Side-chain swaps in a minibinder for a plant protein kinase

The binder covers a largely hydrophobic patch of helices and loops, edged with charged side chains, on a non-specific serine/threonine protein kinase from flowering plants.

Target sequence: MERKATILMNRYELGRMLGQGTFAKVYHARNLASNQSVAIKVIDKEKVLRVGMIEQIKREISIMRLVRHPNVVQLHEVMASKSKIYFAMEYVRGGELFGRVARGRLKEDAARKYFQQLIGAVDFCHSRGVYHRDLKPENLLVDEHGNLKVSDFGLSALKECQKQDGLLHTTLVHF

Starting binder, 65 residues: MSLEEMRRKLREIIEQVERRVGPEDSEAIDELFRAVDDPEADENDLARIFLRVLRLWANFAERKR

This is the structural model for those sequences.
């Protein structure tokens, strides 16, 4: 027996949680109009306002609107409720690249392909003035066709501010 | 993208992995930095270094279990 579905903005049926970070949770969802899978990233407005990151969120949205590349996770739309901000993003079925490596399934020719796709995505974004400040293995996803998808272009500043919260005064320039 | 830009981006990835692994992996990390900083490394070499980075990360994750 399925639990009652949560419908977001009469457009998305939320499903299982795909992951959880410090500021955000990510869910699988279904676009009700197109029946396509998406990923919905959910951020509490209160947490953003409390750490002074609203201008950073606006910059992130602006950056992600500039980027359209086959090896970059696509932002579809941004929605908000009273308490939450929702990012509807391309759903990447294959999961994290390093999960495939852990299962012993990564050969040299596949790794060369992923490296070339990574470099291509970075080069394209840099040409648009978009830089990934937190490029690491968990930001590297693989789709169902075996192609690399880089996540969190423009979003890394949110993660860095949270990671530094306990050591140094949060730098207000990271907003 | 130039070879130097590829090297720099790969180096950034190695730095991210270095911050997350422990002392058991310090020699392997040092070897990765020496490899990526080798001025004779070509694109094929950088791709192989990338594979070594992914394998190091996967081995670390397995030990954390």
């Amino acid at each position: 027996m399925e639990r009652k579905a949560t419908i977001l903005m009469n457009r998305y049926e939320l499903g299982r949680m795909l992951g959880q970070g410090t500021f955000a949770k990510v869910y699988h969802a279904r676009n009700l109009a197109s029946n396509q899978s998406v990923a919905i990233k959910v951020i509490d407005k209160e947490k953003v306002l409390r750490v002074g990151m609203i201008e950073q969120i606006k910059r992130e949205i602006s950056i992600m609107r500039l980027v359209r590349h086959p090896n970059v996770v696509q932002l579809h739309e941004v929605m908000a409720s009273k308490s939450k901000i929702y990012f509807a993003m391309e759903y990447v079925r294959g999961g994290e690249l390093f999960g495939r490596v852990a299962r012993g399934r990564l050969k040299e020719d596949a790794a060369r392909k992923y490296f070339q796709q990574l470099i291509g995505a970075v080069d394209f974004c840099h040409s648009r003035g978009v830089y990934h400040r937190d490029l690491k293995p968990e930001n590297l996803l693989v789709d169902e066709h075996g192609n690399l998808k880089v996540s969190d272009f423009g979003l890394s500043a949110l993660k860095e501010c949270q990671k530094q919260d306990g050591l140094l005064h949060t730098t207000l320039v990271h907003f | 993208m130039s070879l130097e830009e590829m090297r720099r981006k790969l180096r950034e990835i190695i730095e991210q992995v270095e911050r997350r692994v422990g002392p058991e992996d310090s020699e392997a990390i040092d070897e990765l930095f020496r490899a990526v900083d080798d001025p004779e490394a070509d694109e094929n070499d950088l791709a192989r270094i990338f594979l070594r980075v992914l394998r190091l990360w996967a081995n670390f994750a397995e030990r954390k279990r």

The binder's first helix lies along target Ile119, Val122 and the loop around Leu135. Its third helix covers target Leu97, Val101, Leu106 and Phe115. Every structure and outcome here is a computer prediction, with no laboratory measurement behind it. Each mutant is built on, and compared with, the best binder so far, called the template.

1. Binder Arg20 forms a salt bridge with target Glu138 near the like-charged Lys136, and Phe50 nestles among target Leu97, Tyr114, Phe115, Leu118 and Leu140. What comes of swapping Arg20 to Phe and Phe50 to Trp?

Result: Predicted affinity decreases. Phe20 rests against Lys136, with no salt bridge. Trp50 hydrogen-bonds to the backbone of target Ala111 but leaves Leu97, Tyr114 and Leu140. Either loss could be responsible.

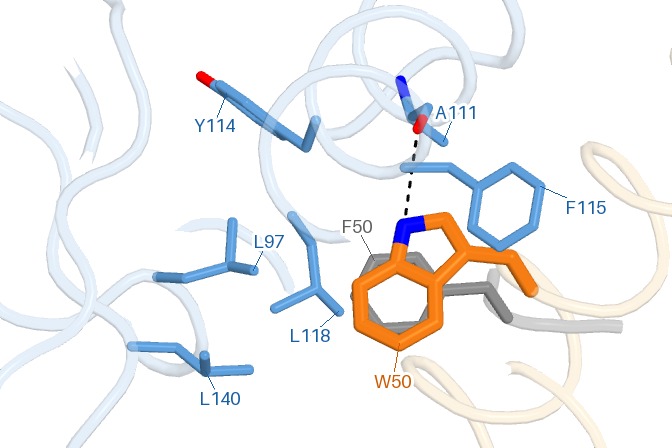
Phe50 to Trp among target Leu97, Ala111, Phe115 and Leu140, with the old side chain gray, the new one orange and target residues blue. The close-ups each come from a single predicted structure, whose polar contacts are dashed; the text follows the consensus of the predictions, so the two can differ.

2. Binder Leu54 touches target Leu97, Val101 and Leu106. How does Leu54 to Arg fare?

Result: Computed binding goes down sharply. Arg54 hydrogen-bonds to the Leu97 backbone and meets target Phe98 and Leu106, but the binder shifts and both positions 54 and 58 lose Val101. A long, charged side chain probably suits this greasy patch poorly.

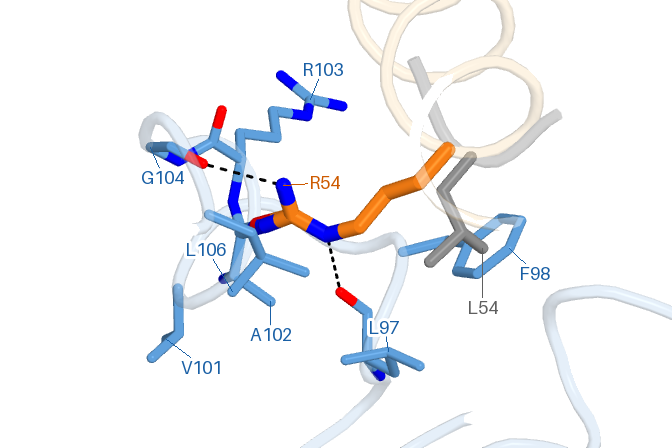
Leu54 to Arg beside target Leu97, Phe98, Val101 and Leu106.

3. Binder Ala47 sits against target Arg112 and Phe115. What does Ala47 to Lys do?

Result: It is strongly disfavored by the calculation, which cannot place the binder reliably. Lysine likely crowds a close-fitting spot while bringing positive charge near Arg112.

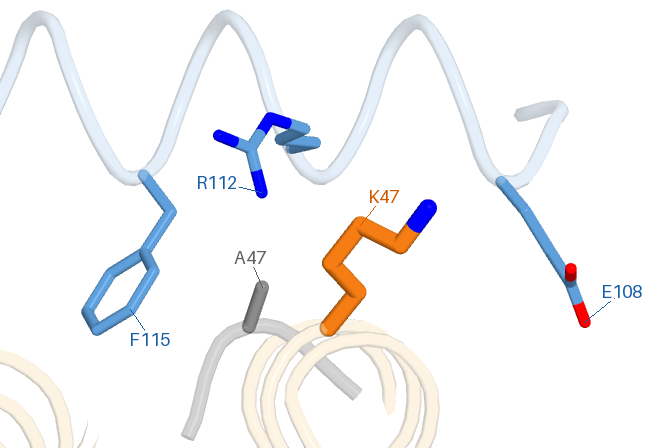
Ala47 to Lys near target Glu108, Arg112 and Phe115.

4. What happens with Ile13 to Glu, where the binder contacts target Leu135?

Result: Predicted affinity decreases greatly, and no dependable arrangement emerges. Burying a carboxylate against leucine would cost it its water without supplying a partner.

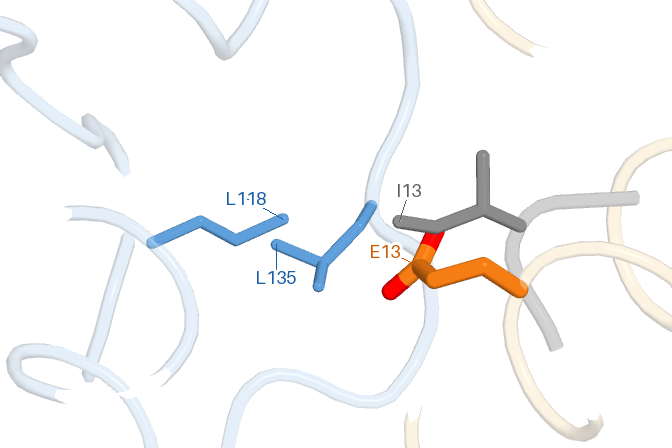
Ile13 to Glu near target Leu118 and Leu135.

5. Binder Phe50 fills the hydrophobic pocket around target Leu118, and Trp57 lies against target Phe98 and Pro137. What follows from Phe50 to Tyr with Trp57 to Leu?

Result: The mutant is predicted to bind far more weakly, and its position is uncertain. A buried hydroxyl, the loss of tryptophan's broad ring, or both may be the cause.

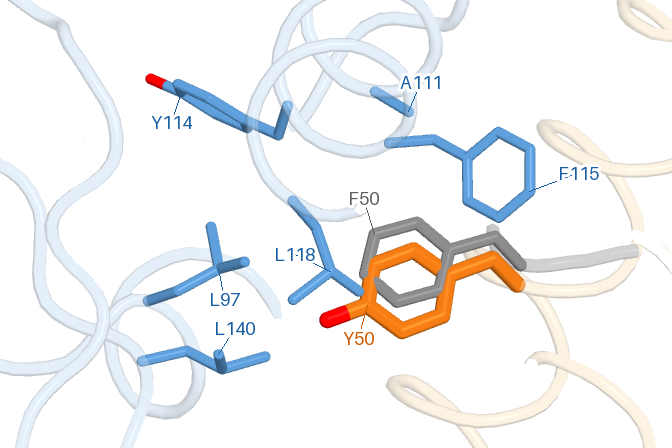
Phe50 to Tyr among target Leu97, Tyr114, Phe115, Leu118 and Leu140.

6. Binder Asn44 hydrogen-bonds to target Arg112, while Leu54 covers target Leu97, Val101 and Leu106. What about Asn44 to Leu with Leu54 to Pro?

Result: Computed binding goes down steeply. Leu44 touches target Glu108 and Arg112 without the hydrogen bond. Pro54 meets target Phe98 and Val101 but loses both leucines. Proline may also strain the helix, though the two swaps cannot be judged separately.

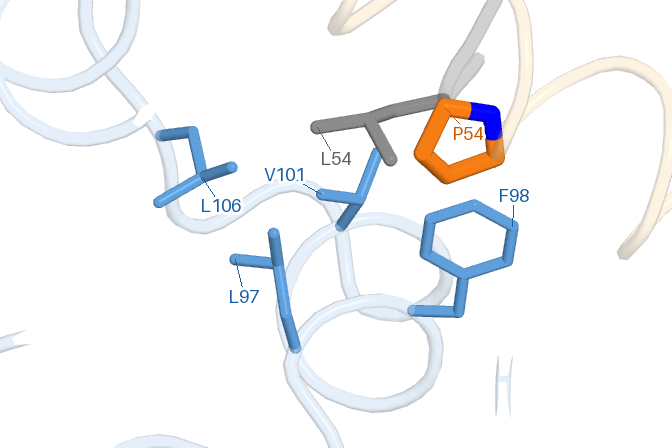
Leu54 to Pro beside target Leu97, Phe98, Val101 and Leu106.

7. One helical turn beyond Leu54 and its hydrophobic patch, binder Ala58 touches target Val101 and Ala102. What is the effect of Leu54 to Ala with Ala58 to Ile?

Result: The pair is heavily disfavored by the calculation. Ala54 reaches only target Phe98, Ile58 adds Phe98 to its contacts, and binder Phe50 loses target Leu118. Bulk at 58 apparently cannot replace the leucine at 54.

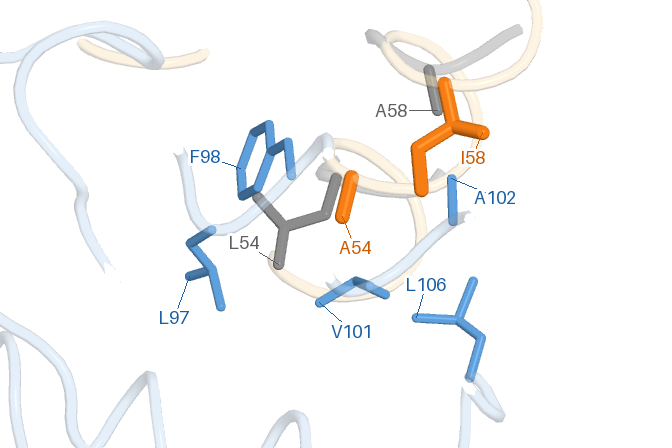
Ala58 to Ile and Leu54 to Ala near target Leu97, Phe98, Val101 and Ala102.

8. Binder Glu43 grazes target Phe115 and Gln116, and Ala58 meets target Val101 and Ala102. How do Glu43 to Met and Ala58 to Leu perform?

Result: Predicted affinity decreases. Met43 remains peripheral, and Leu58 trades Val101 for target Phe98. Contacts also change along the first helix, so the larger residue may nudge the whole binder.

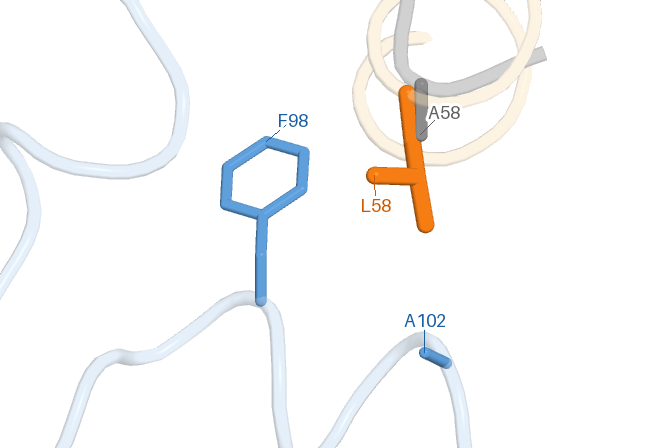
Ala58 to Leu near target Phe98 and Ala102, with the old binder overlaid on the new pose.

9. Binder Gln16 lies against target Lys136, and Ala47 against target Arg112 and Phe115. What do Gln16 to Arg and Ala47 to Gly bring?

Result: This mutant is predicted to bind much more weakly. Arg16 only brushes target Arg133, and Gly47 makes faint contact with its surroundings. Extra positive charge by a basic loop could hurt, as could glycine's missing methyl group and poor helix-forming tendency.

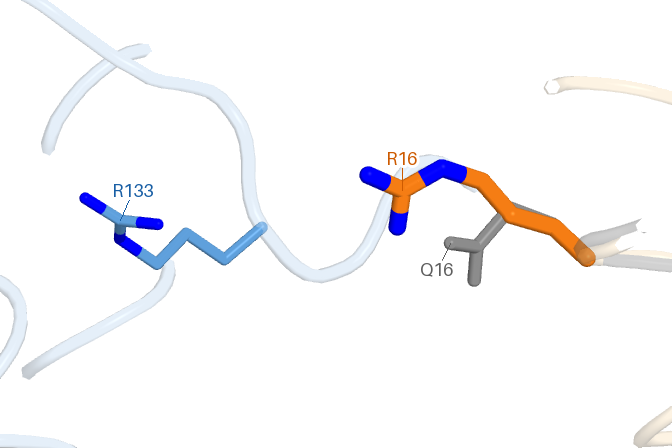
Gln16 to Arg near target Arg133, with the old binder overlaid on the new pose.

10. Binder Asn44 hydrogen-bonds to target Arg112, and Ala58 faces target Val101 and Ala102. What results from Asn44 to Asp with Ala58 to Val?

Result: Computed binding goes down. Asp44 forms a salt bridge with Arg112 and Val58 adds target Phe98, so the contacts do not explain the decline. Every mutant enlarging position 58 has lost ground, though each carries a second swap.

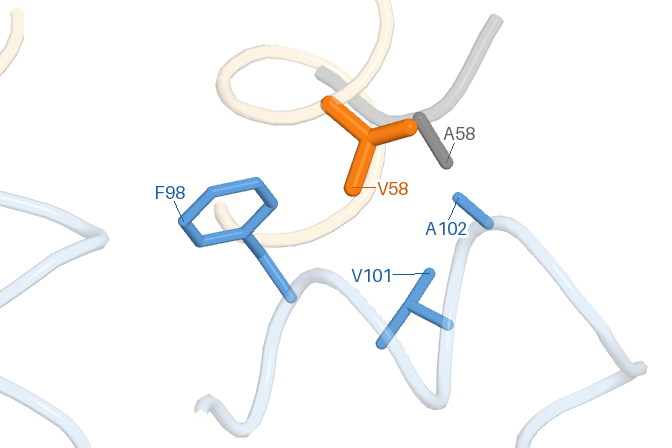
Ala58 to Val beside target Phe98, Val101 and Ala102.

11. Binder Lys9 leans on target Ile119 and Val122, while Leu10 just reaches target Phe115. What happens with Lys9 to Arg and Leu10 to Arg?

Result: Predicted affinity decreases sharply, leaving no trustworthy model of the complex. Arg10 is the likelier culprit, since it puts charge in a hydrophobic spot, but it is not tested alone.

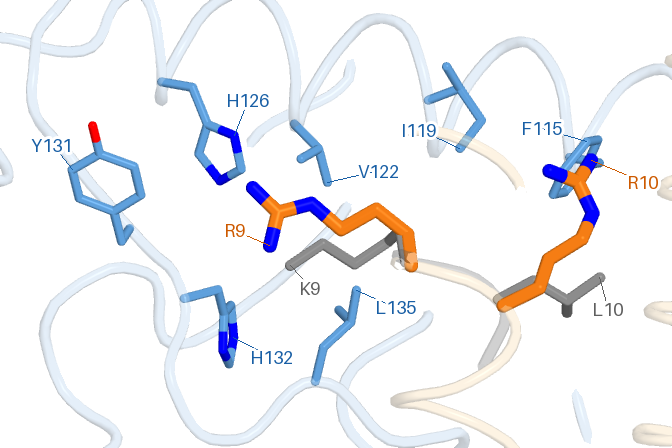
Lys9 to Arg and Leu10 to Arg near target Phe115, Ile119 and Val122, with the mutant overlaid on the template's pose.

12. Binder Met1 touches target Ile119, Val122 and Asp123, and Met6 also touches Ile119. How do Met1 to Gln and Met6 to Lys fare?

Result: They are strongly disfavored by the calculation. Gln1 loses Val122, and Lys6 moves from Ile119 to target Phe115. Polar side chains probably cover this nonpolar ridge less well than methionines.

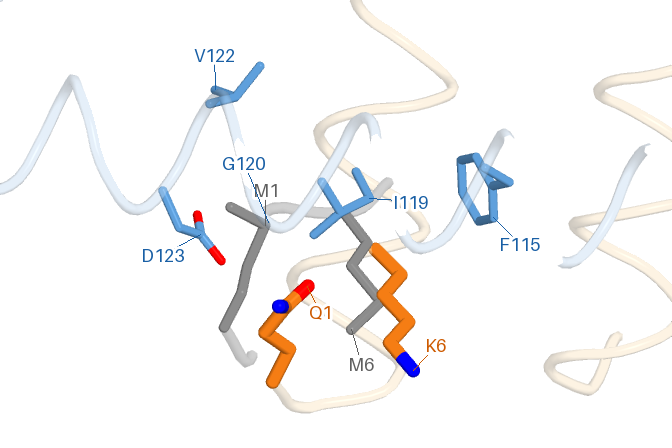
Met1 to Gln and Met6 to Lys near target Phe115, Ile119, Val122 and Asp123.

13. Binder Gln16 contacts target Lys136, and Glu62 skims target Ala102. What comes of Gln16 to Met with Glu62 to Asp?

Result: The mutant is predicted to bind more weakly. Met16 settles against target Leu135, and Asp62 has no consistent partner. Glutamine's neutral amide may suit this loop better, but the contacts leave the cause unclear.

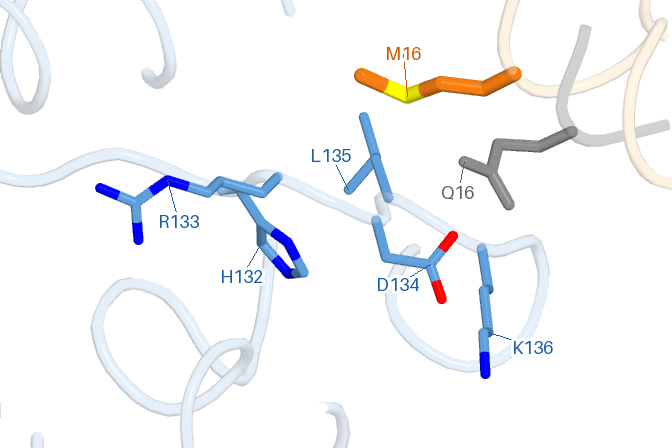
Gln16 to Met beside target Asp134, Leu135 and Lys136.

14. Binder Leu10 makes only glancing contact with target Phe115. What does Leu10 to Phe do?

Result: Predicted affinity increases, and this mutant becomes the template. Phe10 sits firmly against Phe115, as binder Met6 now does too. Binder Lys9 gives up target Val122 and gains a salt bridge with target Asp123. The larger ring likely fills a hydrophobic gap, outweighing a few contacts lost on the third helix.

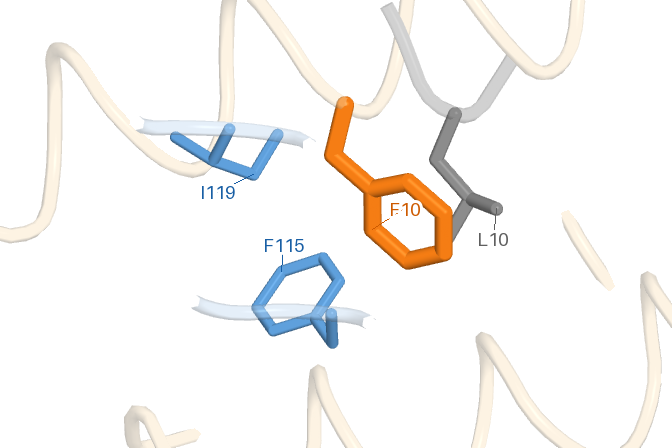
Leu10 to Phe near target Phe115 and Ile119.

15. In the new template, binder Ala47 still adjoins target Arg112 and Phe115. How does Ala47 to Gln compare?

Result: Computed binding goes down. Gln47 keeps both partners, but binder Met6 loses Phe115 and Lys9 loses its salt bridge to target Asp123. Together with the lysine and glycine mutants, this suggests a space about the size of a methyl group.

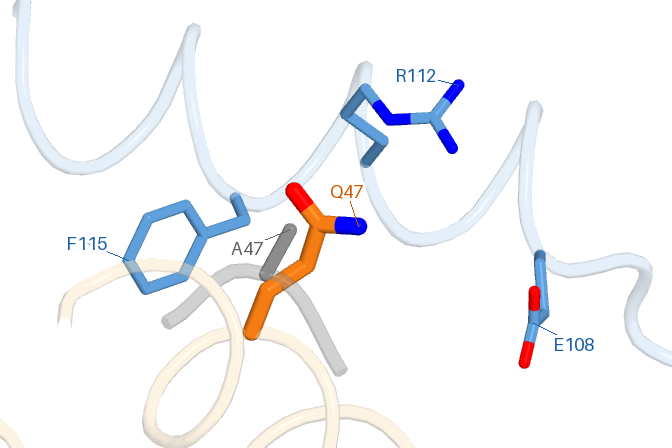
Ala47 to Gln near target Glu108, Arg112 and Phe115.

16. In the template, binder Glu12 grazes target His126, and Val17 has no lasting target contact. What follows from Glu12 to Asp with Val17 to Phe?

Result: The pair is favored by the calculation and is carried forward into the template. Phe17 reaches target Leu135, Lys136, Pro137 and Leu140, and binder Phe50 regains target Leu97 and Leu140. Asp12 makes no regular contact, so the ring probably supplies the gain, although neither swap is tested alone.

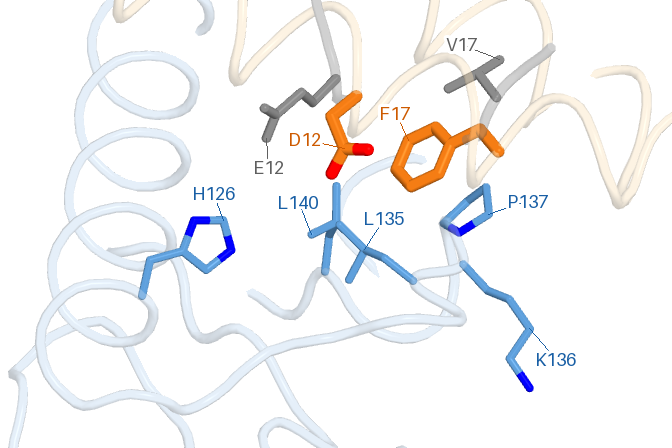
Val17 to Phe and Glu12 to Asp near target His126, Leu135, Lys136, Pro137 and Leu140.

17. Binder Glu43 now hydrogen-bonds to target Gln116, and Phe50 contacts target Leu97, Tyr114, Phe115, Leu118 and Leu140. What about Glu43 to Phe with Phe50 to Trp?

Result: Predicted affinity is essentially unchanged, and the template stays. Phe43 exchanges the hydrogen bond for contact with target Arg112, Phe115 and Gln116. Trp50 again bonds to the target Ala111 backbone and leaves Leu97 and Tyr114, this time keeping Leu140. Gains and losses may cancel.

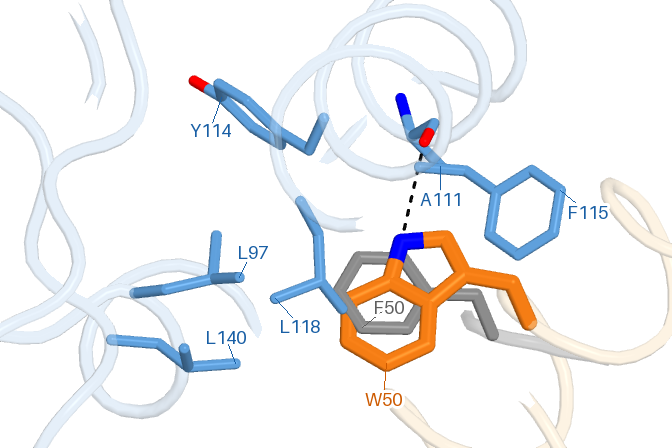
Phe50 to Trp among target Leu97, Ala111, Tyr114, Phe115 and Leu140.

The best design is mutant 16, carrying Leu10 to Phe, Glu12 to Asp and Val17 to Phe. Its interface is modelled with confidence, and it is predicted to bind far more tightly than the starting binder.

Final binder: MSLEEMRRKFRDIIEQFERRVGPEDSEAIDELFRAVDDPEADENDLARIFLRVLRLWANFAERKR

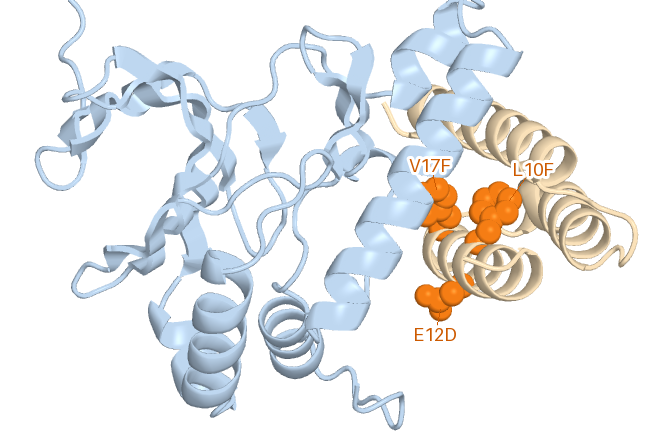
The final complex, with the target pale blue, the binder pale orange and the side chains that differ from the start as orange spheres.

The predictions favor a continuous hydrophobic face across the binder's first and third helices. On the first, that means Phe10 against target Phe115, Ile13 against Leu118 and Leu135, Phe17 against the loop around Pro137, and probably methionines at 1 and 6 over Ile119. On the third, it means Phe50 in the pocket around target Leu118, Leu54 over Leu97 and Val101, and alanine at 47. Trp57 and a small residue at 58 also appear worth keeping, though they change only in paired swaps.

At the rim, the best model uses complementary polar groups: binder Lys9 with target Asp123, Arg20 with Asp134, Arg48 with Glu108, Asn44 with Arg112, and Gln16 with the loop backbone. The calculations argue against charge at 13, 47, 54 and probably 10, against shortening Leu54, and against adding bulk where alanine already meets the target.